# Substitutions in a minibinder against a HIRAN domain-containing protein

A loop isoleucine of the target, met by a cluster of binder phenylalanines, marked the modelled binding site. The target was a HIRAN domain-containing protein from Paenibacillaceae, possibly represented by a single domain, and the binder was a 64-residue minibinder with three helices. Every structure and outcome described here reflects how a structure prediction model saw the interface, and none was measured in a laboratory.

Target sequence: MGSSGIGSFGDLKTPSNNELCLRTMKEVLLEEVSLSQYFGNHTDVPPKNHPVEVSSSTINGRIVVISSNNLEIIGYMPSRFSYLLGCMKKGHNYVGNVIFSTNVPIPKVMVNLDAN

Starting binder sequence: SAAAIAAAAAFFSDSDEAQNFIDYLERRARQARRNGASREKLRAIRKNIRFYRRVHREMKRKEQ

This is the structural model for those sequences.
């Protein structure tokens, strides 16, 4: 049964499902790749199979994906993955690779990520 | 290049956030060394850190 409804109360759920922290993340299209350090440095996107990882340091409150080779920023995770902040605080790390990338018509990078 | 520095600077809210990311990279470099990362990988990370130090300097200049 609900409570008074003033502010946050017990029927608001903060998802802290350990199962979510362990899910494989497939076919994640990164955001703002054209503005990323990687694209600025290379005028190109990382190729298929390039190793990547989720940075434990956020930028603008957002989760970034970096190259495992040199820690260059490649792009942002979509906002639907904001739950990963809590997972990383619990000690989870996420690694993976580029599965598709293109420069045309605009830079795009798609990654797979697993809990490590 | 000036274009690469400008692009990277746009990714951060301000120079303090750029400094926080540099500090993170420094920690990762030390961790990688402790874990036996190859000389090539460590060199690449240090090159990246130098790049962000240039970005940070440019951001501080504009904040004056």

The site combined nonpolar target residues, including Ile59, Leu71 and Ile73, with polar ones such as Gln37, Glu53 and Asn60. Each step was made on the best design so far and compared with it, and substitutions were carried forward only when the variant ranked better.

## Step 1: Y24H and N48I

Together, Y24H in helix 2 and N48I in helix 3 ranked far worse. Binder Tyr24 had rested against target Ser55, Ser57 and Ile66, while binder Asn48 had hydrogen-bonded to target Gln37 and the backbone of Asn70 and Leu71. The variant could not be placed reliably on the target. Histidine offers a smaller ring and isoleucine has no side-chain hydrogen-bonding groups, so either change may have contributed.

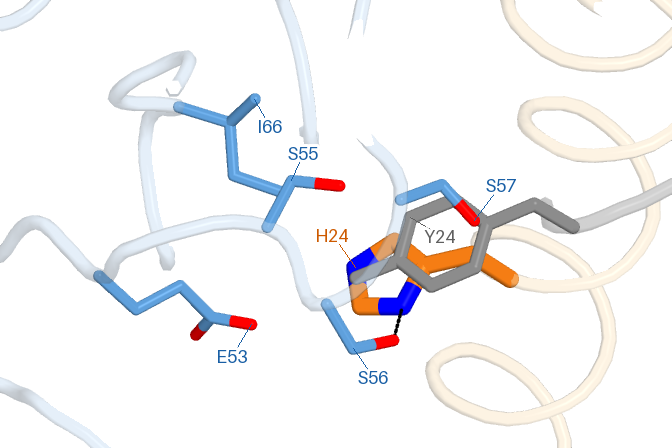
Y24H near target Ser55, Ser57 and Ile66, with the old side chain gray, the new one orange and target residues blue. Only one of the repeated predictions is pictured each time, with dashes for its possible hydrogen bonds; the description keeps to bonds found in a majority of the models.

## Step 2: F21Y

F21Y in helix 2 was predicted to be harmless but brought no gain. Binder Phe21 had lain against target Ile59 and Ile73, and tyrosine preserved those contacts while also reaching Ser57. The shared aromatic ring probably did the work, with room for an added hydroxyl.

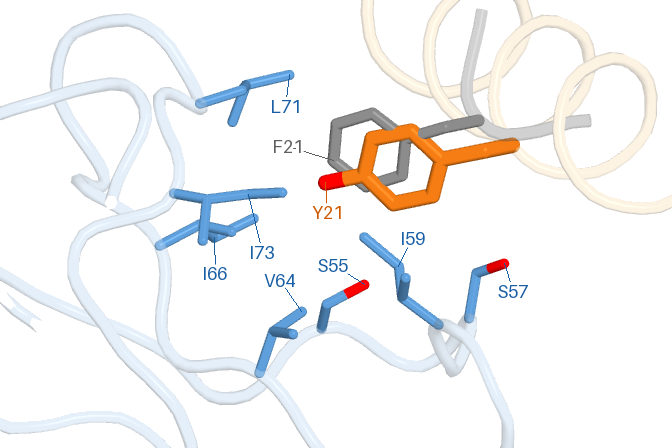
F21Y beside target Ser57, Ile59 and Ile73.

## Step 3: A44T

The helix 3 substitution A44T gave a poorer predicted binder. Binder Ala44 had only grazed target Asn70, whereas threonine packed against it. The closer contact did not itself explain the loss, although threonine branches at its beta carbon and may have suited the helix less well.

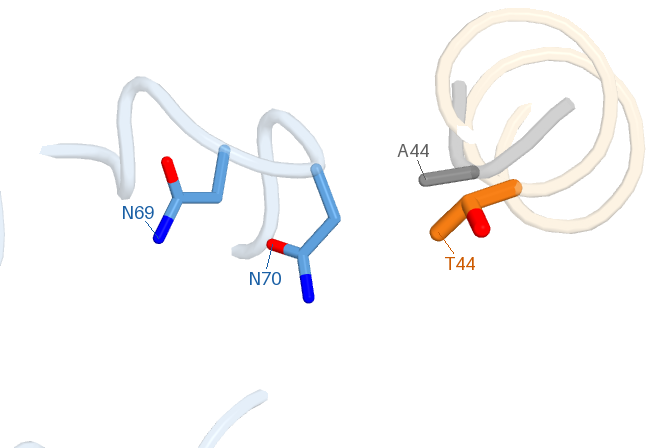
A44T next to target Asn69 and Asn70.

## Step 4: N48H

N48H in helix 3 was predicted to be very harmful. The binder's Asn48 amide had linked target Gln37 with the backbone of Asn70 and Leu71, and with histidine no dependable arrangement of the complex emerged. Histidine can form hydrogen bonds too, but its bulkier ring probably could not reproduce the amide's geometry.

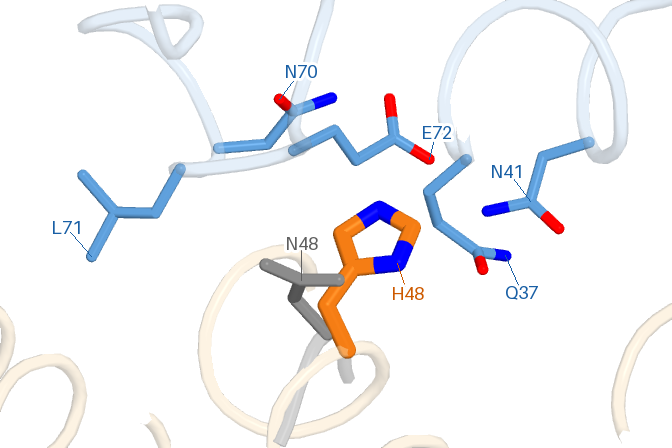
N48H among target Gln37, Asn70 and Leu71.

## Step 5: S13Y

S13Y, in the loop after helix 1, left the ranking about the same. Binder Ser13 had formed a hydrogen bond with target Asn60, which tyrosine only brushed. That bond appeared dispensable, perhaps because water can satisfy such polar groups equally well. Serine was retained.

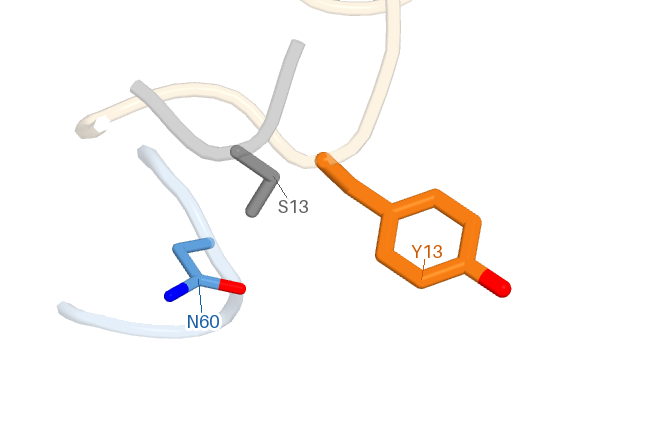
S13Y alongside target Asn60.

## Step 6: I45V

The predicted effect of I45V in helix 3 was neutral. Like binder Ile45, valine sat against target Asn70 and Leu71, and elsewhere binder Tyr24 gained a hydrogen bond to the backbone of target Ser56. The smaller nonpolar side chain seemed sufficient here, but it was not adopted.

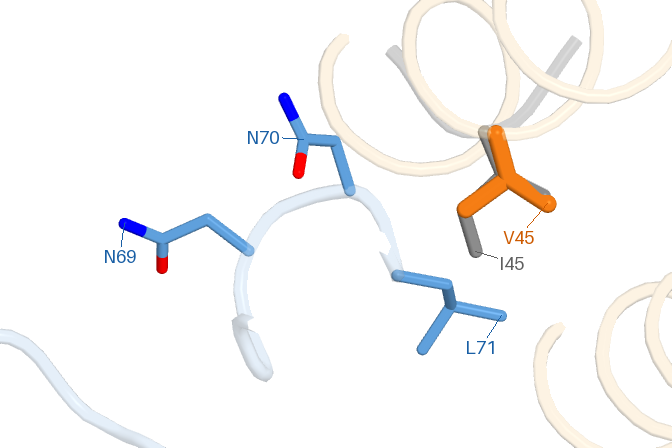
I45V facing target Asn69, Asn70 and Leu71.

## Step 7: N48A

With N48A in helix 3, the design was expected to be a weaker binder. Alanine lost the hydrogen bonds of binder Asn48 and made only glancing contact with target Gln37 and Asn70. The penalty was milder than for histidine, suggesting that removing the amide was costly and that an ill-fitting replacement cost more.

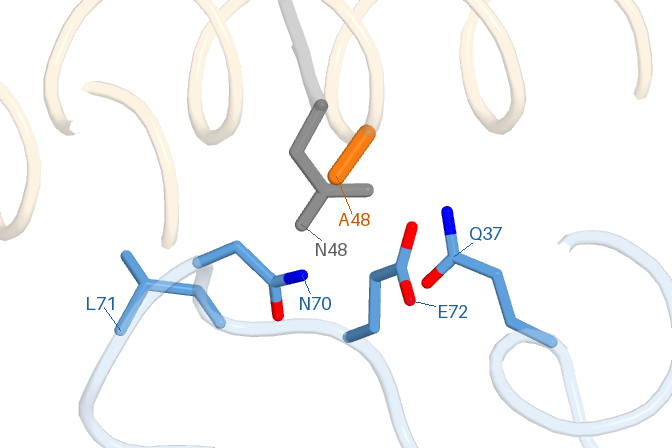
N48A with target Gln37, Asn70 and Leu71.

## Step 8: F11D and L25W

Combining F11D in helix 1 with L25W in helix 2 was predicted to destabilize the complex severely. Binder Phe11 had contacted target Leu35, Ser36, Ile59, Ile73 and Tyr76, and binder Leu25 had leaned on target Leu71. The variant's position on the target was uncertain. Aspartate may have brought charge into a largely nonpolar patch, and tryptophan may have crowded Leu71, but neither was tested alone.

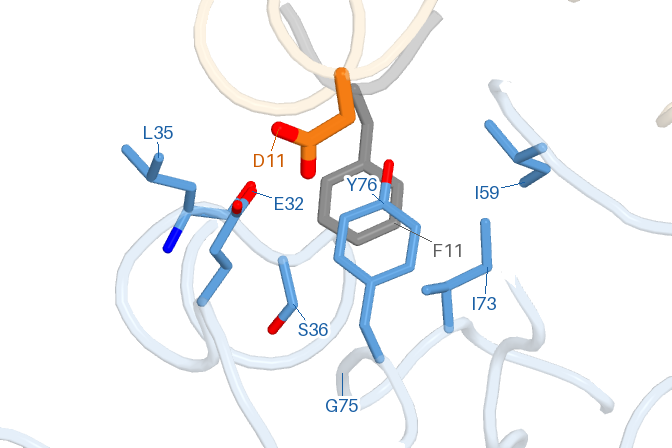
F11D, with the variant laid onto the earlier design's pose, near target Leu35, Ile59, Ile73 and Tyr76.

## Step 9: F21D

F21D in helix 2 produced a far poorer predicted binder. The ring of binder Phe21 had covered target Ile59 and Ile73, and the aspartate variant yielded no trustworthy model of the complex. Because tyrosine had been tolerated, the likely causes were loss of the ring and the cost of burying a charge against isoleucines.

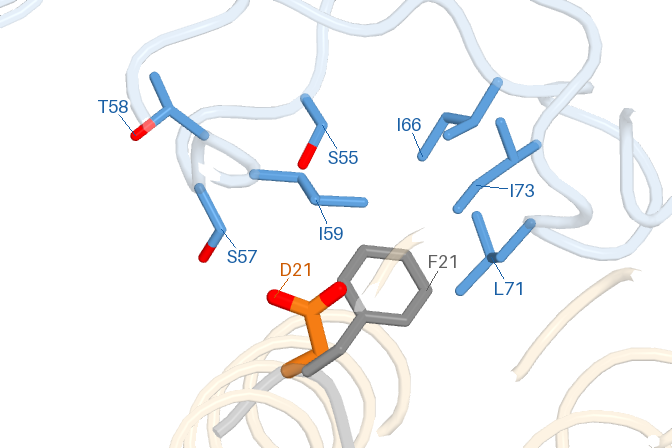
F21D opposite target Ser57, Ile59 and Ile73.

## Step 10: A18L

A18L in helix 2 ranked better and was carried forward. Neither alanine nor leucine at this binder position touched the target consistently, so the contacts did not explain the gain. Leucine may have improved packing within the binder itself.

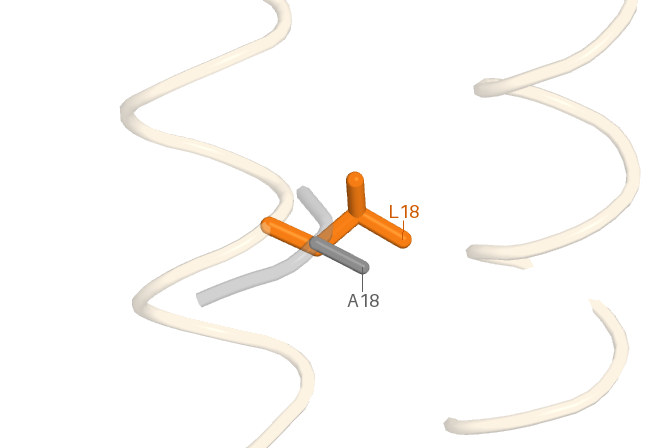
A18L, with no target residue close enough to be drawn.

## Step 11: E17L

Made on the design carrying Leu18, E17L in helix 2 was predicted to be harmful. Binder Glu17 had packed against target Ile59 and hydrogen-bonded to the backbone of Asn60, whereas leucine scarcely reached Asn60. Glutamate probably suited this loop because it pairs a nonpolar stem with a tip that accepts hydrogen bonds.

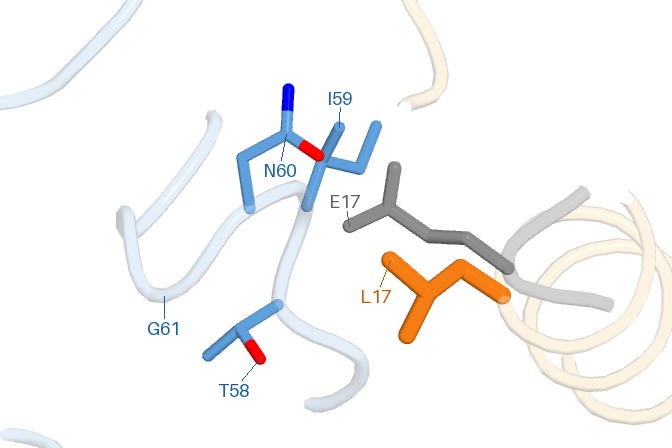
E17L beside target Thr58, Ile59, Asn60 and Gly61.

## Step 12: A8L

A8L in helix 1 was predicted to stabilize the complex and joined A18L in the best design so far. Binder Ala8 had made no lasting target contact, but leucine reached target Gln37, and binder Phe21 gained contact with target Ser57. The longer side chain may have extended the packed surface or subtly adjusted how the binder sat.

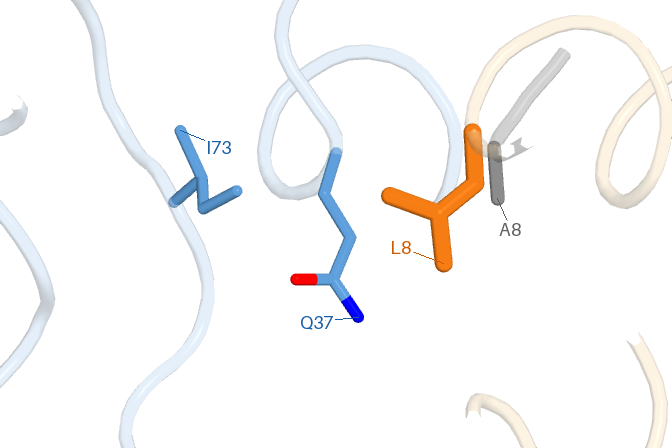
A8L near target Gln37 and Ile73.

## Step 13: F12L

The loop substitution F12L ranked about level with the best design so far and was not kept. Binder Phe12 had rested on target Ile59, while leucine only skimmed Ile59 and Asn60. Binder Leu8 lost contact with target Gln37, as did binder Phe11 with target Leu35 and Ser36. New hydrogen bonds, from the binder's Ser13 backbone to target Asn60 and from binder Glu17 to target Thr58, may have compensated.

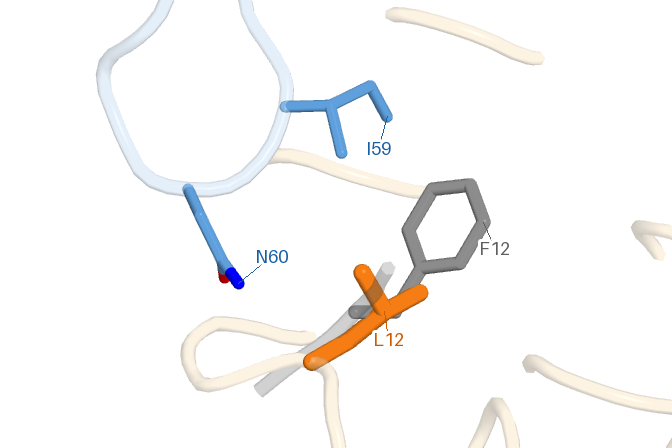
F12L next to target Ile59 and Asn60.

## Step 14: A4K

A4K in helix 1 gave a better predicted binder and was retained. Binder Ala4 had lacked any persistent target contact, and lysine came only lightly against target Gly40 and Asn41. Such marginal contact explained little, though a long, charged side chain may have suited the rim of the interface.

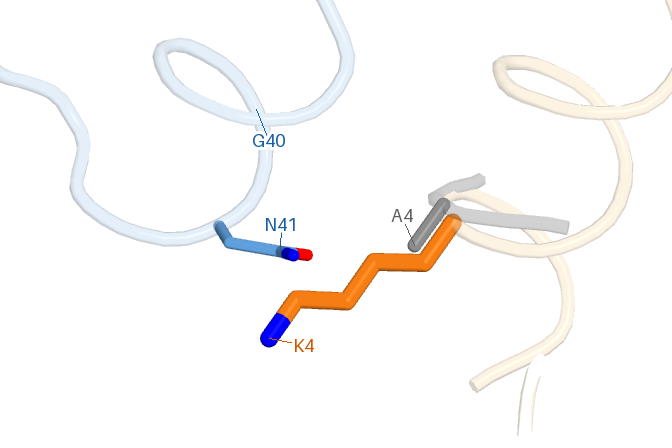
A4K with target Gly40 and Asn41.

## Step 15: F21V

The F21V variant, altered in helix 2, was expected to be a much weaker binder. By this stage binder Phe21 packed against target Ser57, Ile59, Val64 and Ile73, whereas valine hardly reached Ser57, Thr58 and Ile59. Binder Leu8 and Lys41 also lost their respective contacts with target Gln37 and Ser68, although binder Tyr24 gained a hydrogen bond to target Glu53. Nonpolar character alone was apparently insufficient without the reach of a ring.

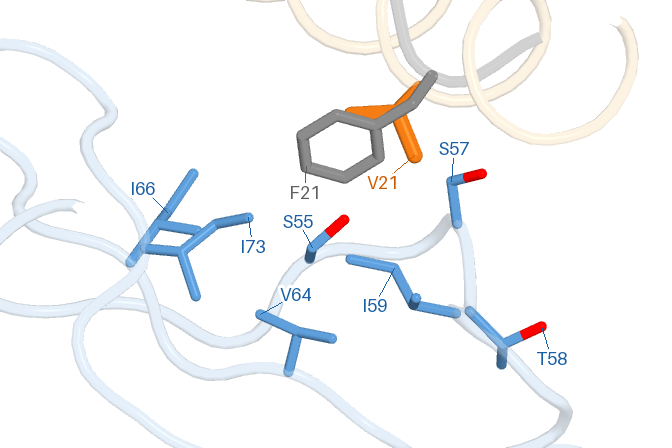
F21V among target Ser57, Ile59, Val64 and Ile73.

## Step 16: A7R and F11I

The helix 1 pair A7R and F11I was predicted to be helpful, and both were carried forward. Where binder Ala7 had had no regular partner, arginine hydrogen-bonded to the backbone of target Ser34, Leu35 and Ser36 and lay against Leu35 and Gly40. Binder Ile11 kept the phenylalanine's packing with target Ile59 and Ile73, and the backbone hydrogen bond that by then went to Asn60, but gave up Leu35, Ser36 and Tyr76.

Elsewhere, binder Glu17 and Tyr24 gained packing with target Asn60 and Ile66, respectively, and binder Phe21 lost target Val64. Arginine is well suited to backbone carbonyls and may have taken over surface vacated by phenylalanine, but neither substitution could be credited separately.

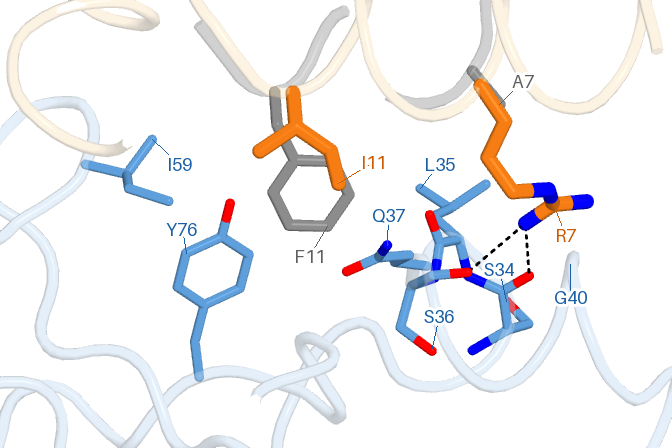
F11I and A7R near target Ser34, Leu35, Ser36, Gly40 and Ile59.

## Step 17: A44Q

A44Q in helix 3 made little difference to the ranking, so alanine stayed. Binder Ala44 now sat against target Asn70, and glutamine made only faint contact with Asn69 and Asn70. Tolerance of this larger, helix-friendly residue suggested that threonine's earlier penalty arose from shape, although the two were tested in different backgrounds.

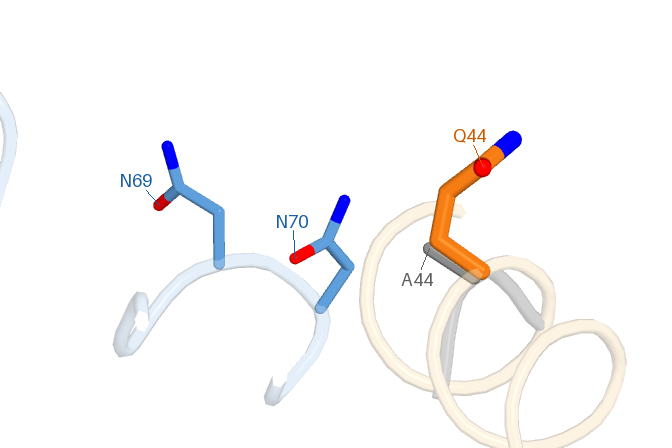
A44Q alongside target Asn69 and Asn70.

## Step 18: F12I

F12I in the loop ranked worse. Isoleucine preserved the contact of binder Phe12 with target Ile59, but binder Arg7 lost its hydrogen bonds to target Ser34 and Leu35 and its packing against Leu35. New hydrogen bonds from binder Lys4, Ser13 and Glu17 to target Asn41, Asn60 and Thr58, respectively, did not make up the difference. Since leucine had been tolerated before Arg7 was present, either beta branching or a greater reliance on phenylalanine in this background may have been responsible.

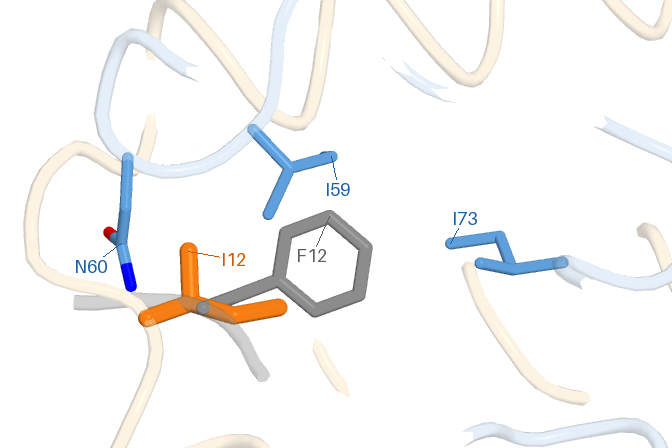
F12I beside target Ile59, Asn60 and Ile73.

## The final design

The best design overall came from step 16 and carried A4K, A7R, A8L, F11I and A18L. It ranked far better than the starting design, and its interface was predicted with confidence.

Final binder sequence: SAAKIARLAAIFSDSDELQNFIDYLERRARQARRNGASREKLRAIRKNIRFYRRVHREMKRKEQ

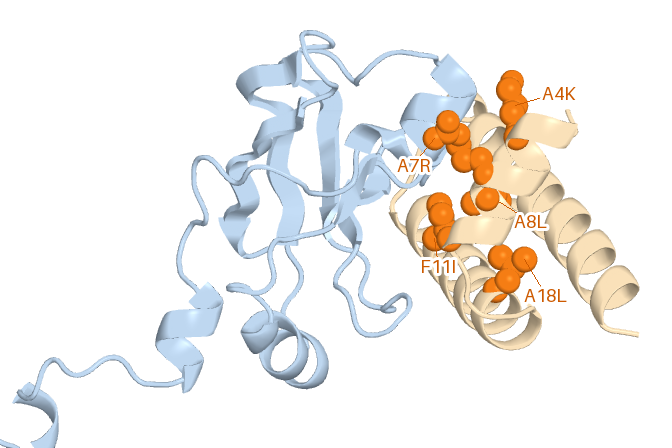
The whole final complex, with the target pale blue, the binder pale orange and the side chains that differ from the start as orange spheres.

## What this target wants from a binder

The predictions favored nonpolar cover for target Ile59 and Ile73, supplied by an aromatic ring at binder position 21 and hydrophobic side chains at 11 and 12. Phenylalanine or tyrosine served at 21, isoleucine served at 11 when paired with Arg7, and neither replacement improved on Phe12. Around this core they favored well-matched polar groups: binder Asn48 for target Gln37 and the Asn70 and Leu71 backbone, and binder Glu17 for the target's Asn60 backbone.

Longer side chains in place of alanine were favored at binder Lys4, Leu8 and Leu18, the last without steady target contact, as was Arg7 toward the target's Ser34 to Ser36 backbone when introduced with Ile11. Isoleucine or valine sufficed at binder position 45. Binder Tyr24, Leu25, Lys41 and Tyr52 also lined the final interface, along with Arg28 in a salt bridge to target Glu53, but their individual contributions were not isolated.

The predictions disfavored aspartate or valine at binder position 21, histidine or alanine at 48, leucine at 17, threonine at 44 and isoleucine at 12. They also weighed heavily against Y24H with N48I and against F11D with L25W.